# Minibinder substitutions against a Frigoribacterium HTH luxR-type protein

The target was an HTH luxR-type domain-containing protein from unclassified Frigoribacterium.

Target sequence: MTPTQAQILVELSRGQSYDTIGQRLYLAPTTVAYHVAKLQAKFRVPNRAALVAAAFVFGILAGDQWPIEASGLLHATLAEPCDDALDASTS

Starting binder: MLSKKDAKELVKKNPKIARILEKLSSSLRNIFIPAFFTVANNFMLNGPEVMGVSSIEDAMRTVLKVVVKGKDPKLYDEVLEELEKDQ

The two are predicted to dock like this:
């Protein structure tokens, strides 16, 4: 995986459009789409949701990058088992 | 961007997410949670086209398949059977 493809995955995980990703990375939107399609084929995934999930599985995206702006509070603890990490089920 | 509050609200609206989390080991949860909430947040902010999923349940099933099926196919099948039950 190239650094450009990793950056595209990060931006895609943040919900950025191909147009916005292209603007940030100085790529045409069609070039962004090309890289996304190649990544989908590489990871054998059918859509961009699956691609983002695969990125987490392979460690390309880490839990401490989600949400990145709050990574000071991230905790490696988002990676830790915590009953309250499941509290989304009990609230 | 999802906050802790928004994540709790999402799970309340989709109790199947809680059922999935109960079945996962801590290592799988550490991958599933950030992956699912990243996808779900994007779906809620941008609609179905950015991630290619039609609903939060579709996102949940998509992420579950990617995170769990490759690592623990038996657990994946068990979780799918649970999701087919009325919850």
């Amino acid at each position: 995986m190239t650094p450009t493809q990793a950056q595209i995955l990060v931006e895609l995980s943040r919900g950025q459009s191909y147009d916005t990703i292209g603007q940030r990375l100085y790529l045409a939107p069609t070039t962004v789409a090309y890289h996304v399609a190649k990544l989908q084929a590489k990871f054998r995934v059918p859509n961009r949701a699956a691609l983002v999930a695969a990125a987490f599985v392979f460690g390309i995206l880490a839990g401490d990058q989600w949400p990145i702006e709050a990574s000071g509070l991230l905790h490696a603890t988002l990676a830790e088992p915590c009953d309250d990490a499941l509290d989304a089920s009990t609230s | 961007m999802l906050s802790k509050k928004d994540a709790k609200e999402l799970v309340k609206k989709n109790p199947k997410i809680a059922r999935i989390l109960e079945k996962l080991s801590s290592s799988l949860r550490n991958i599933f949670i950030p992956a699912f909430f990243t996808v779900a947040n994007n779906f809620m902010l941008n609609g179905p086209e950015v991630m290619g999923v039609s609903s939060i349940e579709d996102a949940m099933r998509t992420v579950l398949k990617v995170v769990v099926k490759g690592k623990d196919p038996k657990l994946y099948d068990e979780v799918l059977e649970e999701l087919e039950k009325d919850q």

All structures and changes in binding described here were computed, not measured.

## Step 1: K4R and L45K

K4R with L45K left predicted affinity about level, so the starting design remained the incumbent. Binder position 4, in helix 1, made no lasting contact with either side chain. In a shifted pose, K45 in helix 3 only grazed target R14.

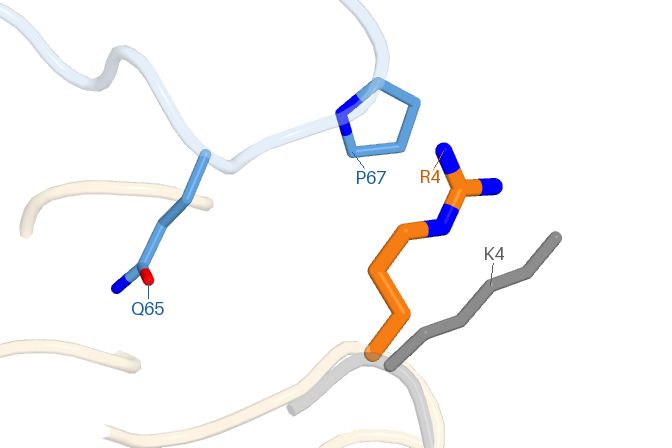
K4R near target Q65 and P67, with the old side chain gray, the new one orange and target residues blue. These views use one predicted model apiece and draw its polar contacts as dashes; the text goes by what most predictions agree on, which may be fewer bonds.

## Step 2: N30R, T38M, V39L and V50Q

N30R, T38M, V39L and V50Q gave a poorer predicted binder and were dropped. In helix 3, M38 lost threonine's contacts with target F56 and W66, and L39 lost target V52, suggesting that longer side chains fitted badly. Q50 gained a hydrogen bond to the backbone of target Q16, but neighbouring M51 lost its backbone bond to target R48.

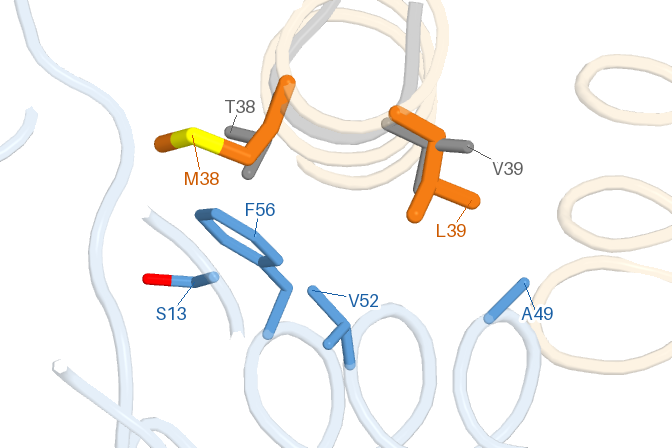
T38M and V39L with target S13, A49, V52 and F56.

## Step 3: K4R and I33M

Pairing K4R with I33M made little difference to predicted binding, and the incumbent stayed. The pose moved, but neither position, in helices 1 and 3, engaged the target before or after.

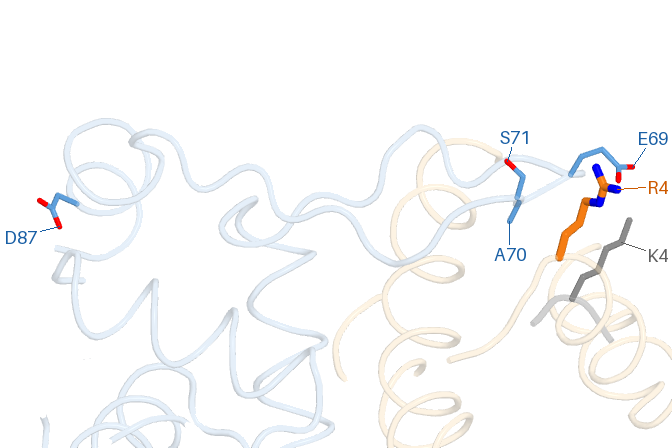
K4R near target E69, A70, S71 and D87.

## Step 4: K8I, K12E and A35S

Predicted affinity held steady with K8I, K12E and A35S, which were not kept. Binder positions 8 and 12 remained off the interface. S35 rested against target A53 and F56 as alanine had, so a small polar group seemed tolerable there.

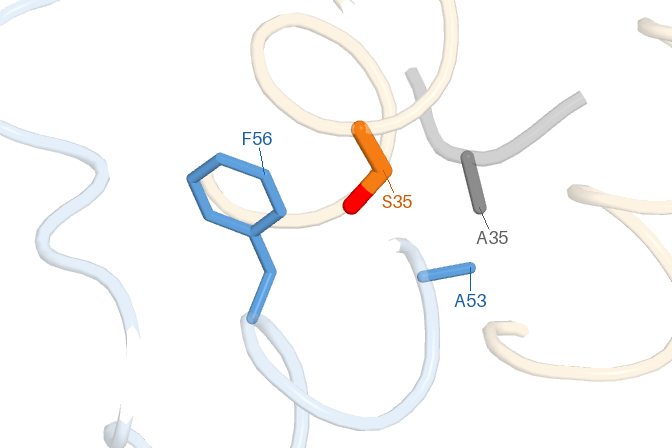
A35S with target A53 and F56.

## Step 5: K8R and I31Q

K8R with I31Q was a comparable predicted binder and did not replace the incumbent. R8 made no stable contact. In helix 3, I31 had lain against target F56 and V57, whereas polar Q31 only brushed V57, suggesting that this hydrophobic contact was dispensable.

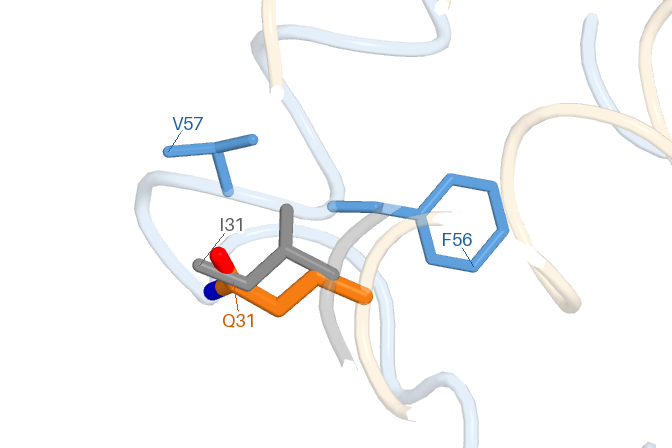
I31Q with target F56 and V57.

## Step 6: K12M, N42V, V63Y and V66G

K12M, N42V, V63Y and V66G were predicted to diminish binding sharply and were discarded. The variant could not be placed reliably on the target, so any explanation rests on the old contacts. Valine cannot make binder N42's side-chain hydrogen bonds to the backbone of target S13 and G15. In helix 4, tyrosine may have crowded target A53, while glycine removed the side chain that covered target A50, A53 and A54. No single substitution could be blamed.

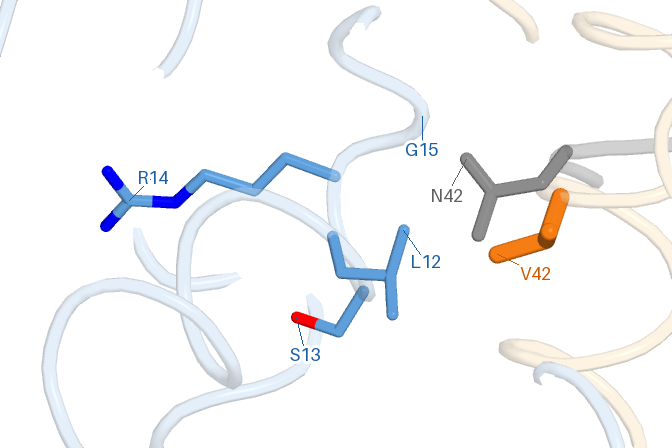
N42V laid onto the earlier pose, with target L12, S13, R14 and G15.

## Step 7: L2V and V67T

L2V and V67T left predicted affinity essentially unchanged and were set aside. Shortening binder L2, in the N-terminal loop, ended its contact with target W66. In helix 4, T67 matched valine's shape and still met target V57.

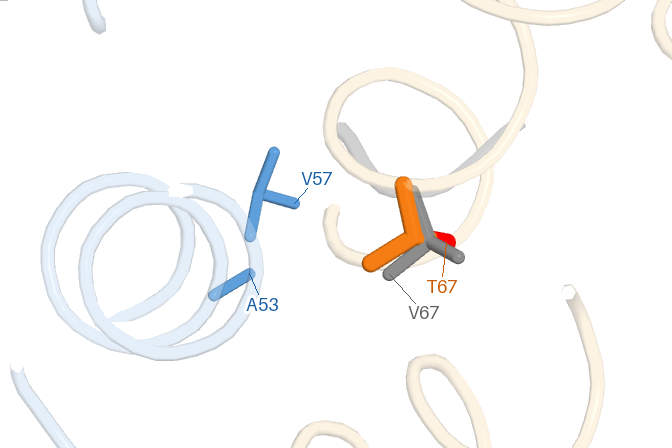
V67T with target A53 and V57.

## Step 8: F37M and K71R

With F37M and K71R, predicted binding was much the same, and the incumbent stood. M37 gave up the aromatic contact with target W66. In helix 4, R71 hydrogen-bonded to the backbone of target V57, which lysine had only skimmed. The changes may have cancelled, or both may have been minor.

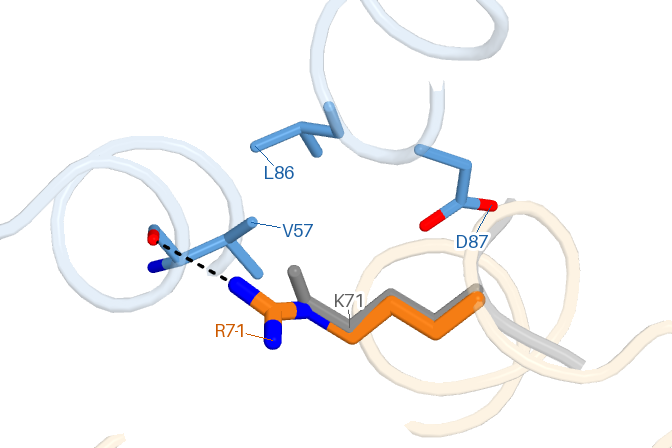
K71R with target V57, L86 and D87.

## Step 9: A18R, A35V, F37V and V50D

A18R, A35V, F37V and V50D produced no clear change in predicted affinity and were not retained. R18 stayed clear of the target, V35 preserved alanine's contacts with target A53 and F56, and V37 lost target W66. D50, in the loop between helices 3 and 4, scarcely reached target R48 despite its complementary charge.

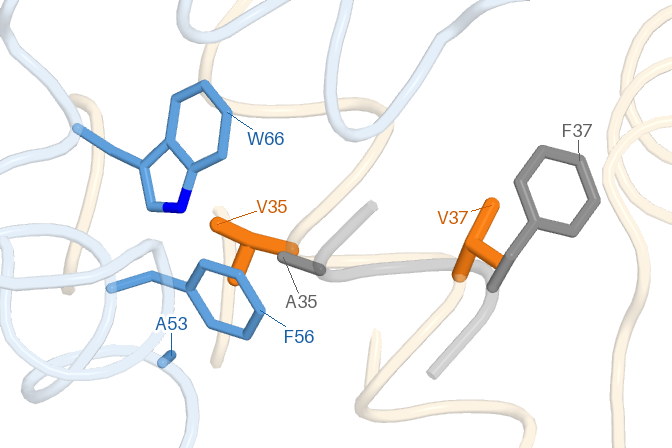
A35V and F37V with target A53, F56 and W66.

## Step 10: I31T and M51S

I31T with M51S was neither a better nor a poorer predicted binder, so the incumbent remained. T31 still touched target F56 and V57. Binder M51 had nestled among target L12, R48, A49 and V52, with backbone hydrogen bonds to R48 and A49, while serine made only glancing contact. The contacts did not explain why this cost so little.

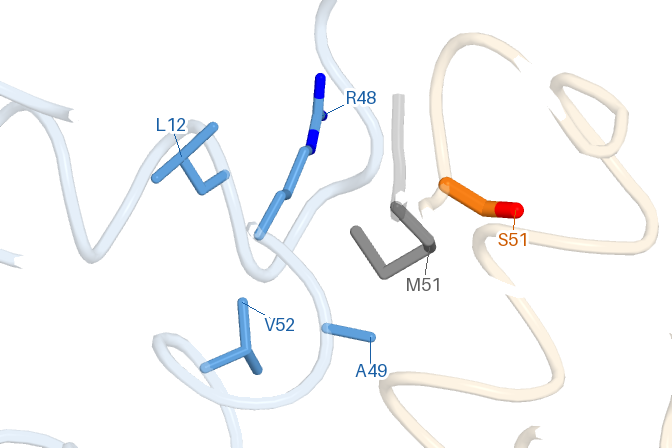
M51S with target L12, R48, A49 and V52.

## Step 11: K4N and K8D

Predicted affinity hardly moved with K4N and K8D, and neither was kept. As the pose shifted, these previously unengaged helix 1 positions approached a target loop, N4 meeting target A70 and D8 grazing target L73.

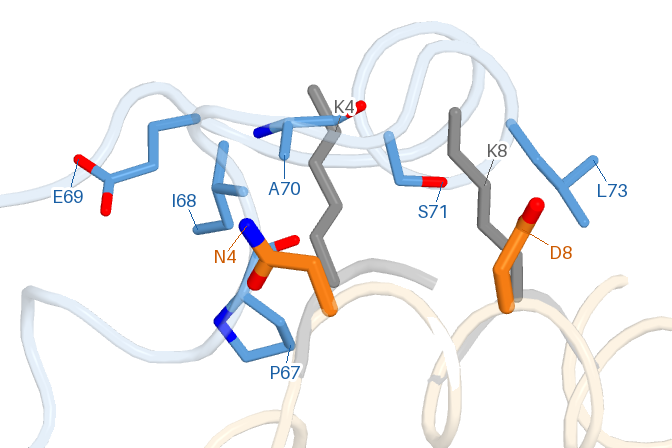
K4N and K8D beside target residues P67 to S71 and L73.

## Step 12: K4R, P34I and V50E

Predicted affinity rose with K4R, P34I and V50E, and this variant became the incumbent. Binder V50 had offered target R48 only a backbone hydrogen bond, but E50 formed a salt bridge, plausibly because glutamate reaches farther than the aspartate of step 9. I34 kept proline's contact with target F56, lost target G63 and may have steadied helix 3. R4 made no contact, while binder K71 gained a bond to the backbone of target V57. The individual contributions were not separated.

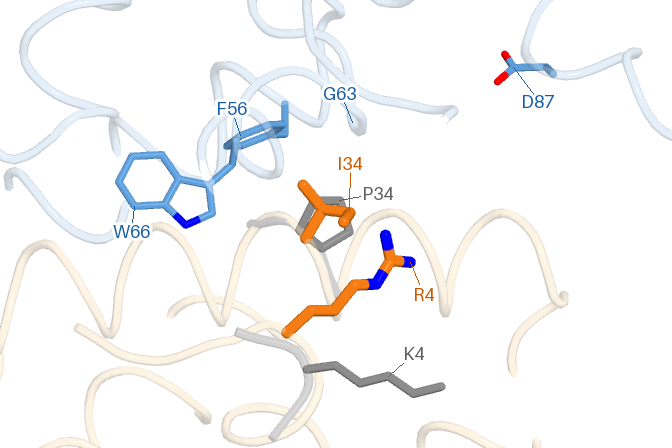
P34I and K4R with target F56, G63, W66 and D87.

## Step 13: I33M and L45K

I33M and L45K gave a better predicted binder and were carried forward. M33 made no stable contact, and K45 lay against target G15 as leucine had in the incumbent. The pose shifted, but these contacts did not account for the gain. Both had appeared in neutral variants earlier, so their pairing or the new background may have mattered.

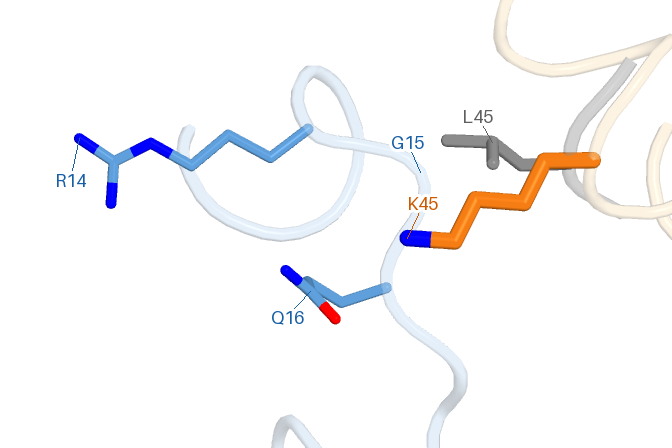
L45K with target R14, G15 and Q16.

## Step 14: K8E and L75K

K8E with L75K was predicted to boost binding, and both joined the incumbent. Neither position, in binder helices 1 and 5, held a target contact before or after, leaving the improvement unexplained by the interface.

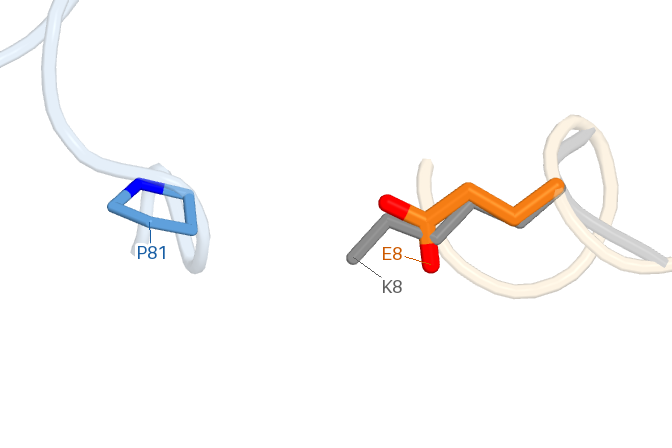
K8E near target P81.

## Step 15: I31L and T38V

I31L and T38V left predicted binding roughly where it was and were not adopted. L31 settled against target F56 and V57, where isoleucine had by then only brushed V57. V38 kept threonine's contacts with target S13 and F56 and exchanged target I68 for L74, while binder I34 lost a contact with target G63.

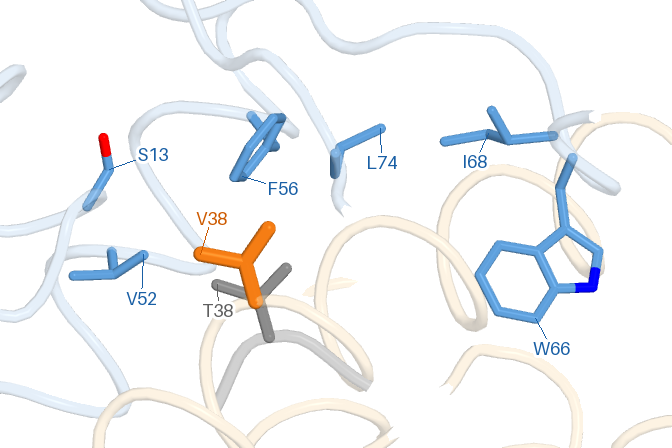
T38V with target S13, V52, F56, W66, I68 and L74.

## Step 16: G52A and V67I

Predicted affinity fell steeply with G52A and V67I, so the incumbent stayed. Binder A52 kept the backbone hydrogen bond to target N47 and pressed against that residue, but adjacent M51 lost its backbone bonds to target R48 and A49. The added methyl may have distorted a loop that needed glycine's flexibility. I67 still met target V57, though its extra bulk could also have contributed.

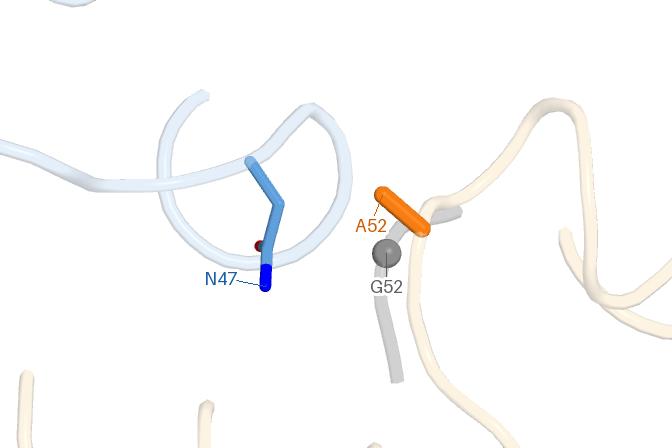
G52A with target N47.

## Step 17: T38V, N46Q, A59V and L64A

T38V, N46Q, A59V and L64A made a better predicted binder, which became the incumbent. V38 repeated its contacts from step 15, where predicted affinity had not risen. The longer Q46 kept asparagine's hydrogen bond to the backbone of target G15 and also packed against it. V59 and A64, in helix 4, touched nothing on the target but may have adjusted the fold. Elsewhere, binder R4 reached target I68, E8 hydrogen-bonded to target W66, and I31 regained target F56, so the gain may have been distributed.

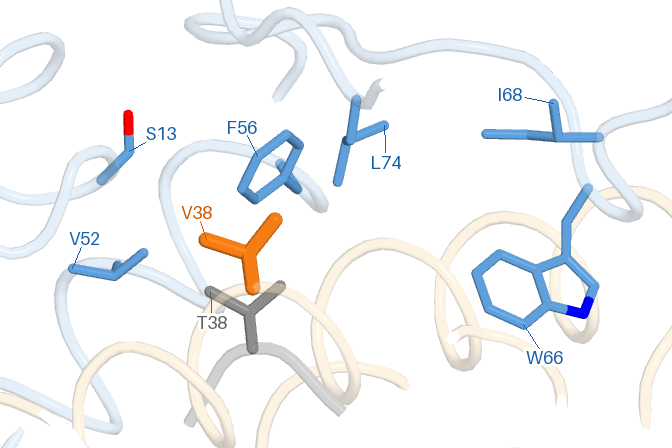
T38V among target S13, V52, F56, W66, I68 and L74.

## Step 18: E8K, M33Q and E50Q

E8K, M33Q and E50Q gave a far poorer predicted binder and were rejected. Binder E8 and M33 had both contacted target W66, and neither replacement did. Neutral Q50 could not sustain the salt bridge with target R48, and binder I31, I34 and N42 also lost contacts. Weakening both the W66 and R48 sites probably explained the drop.

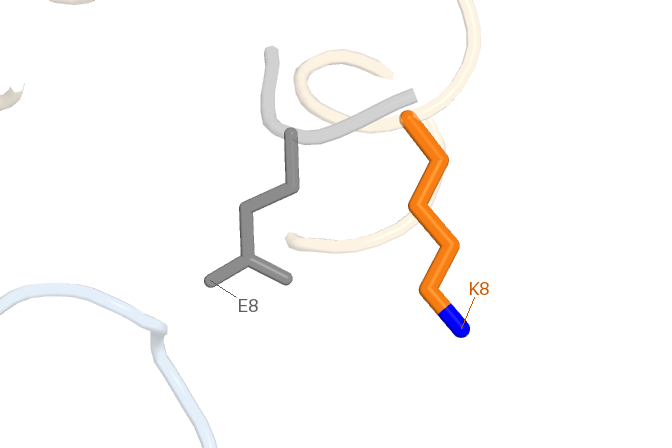
E8K, with no target residue close enough to be drawn.

## The final design

The step 17 variant was the best overall, a far better predicted binder than the start, with a confidently modelled interface. It carried K4R, K8E, I33M, P34I, T38V, L45K, N46Q, V50E, A59V, L64A and L75K.

Final sequence: MLSRKDAEELVKKNPKIARILEKLSSSLRNIFMIAFFVVANNFMKQGPEEMGVSSIEDVMRTVAKVVVKGKDPKKYDEVLEELEKDQ

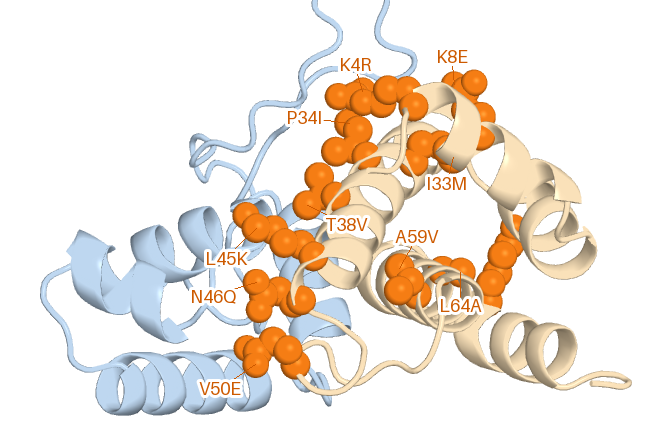
The final complex, with the target pale blue, the binder pale orange and side chains that differ from the start as orange spheres.

## What the predictions favor

The predictions favored compact hydrophobic side chains over the target helix running from A49 to V57: binder I34, A35, V38 and V39 in helix 3, and V63, V66 and V67 in helix 4. Binder R4, E8, M33, I34 and F37 enclosed target W66.

Around that core, they favored amide side chains at binder positions 42 and 46 for the backbone of target S13 and G15, glutamate at 50 for target R48, and glycine at 52 in the loop bonding to target N47 through A49. Binder positions 31, 35, 37 and 51 tolerated substitution in the starting background.

The changes to avoid, each seen only in combination, were longer side chains at binder positions 38 and 39, bulk at 52, 63 or 67, glycine at 66, valine at 42, and loss of the side chains that engaged target W66 and R48 in the final design.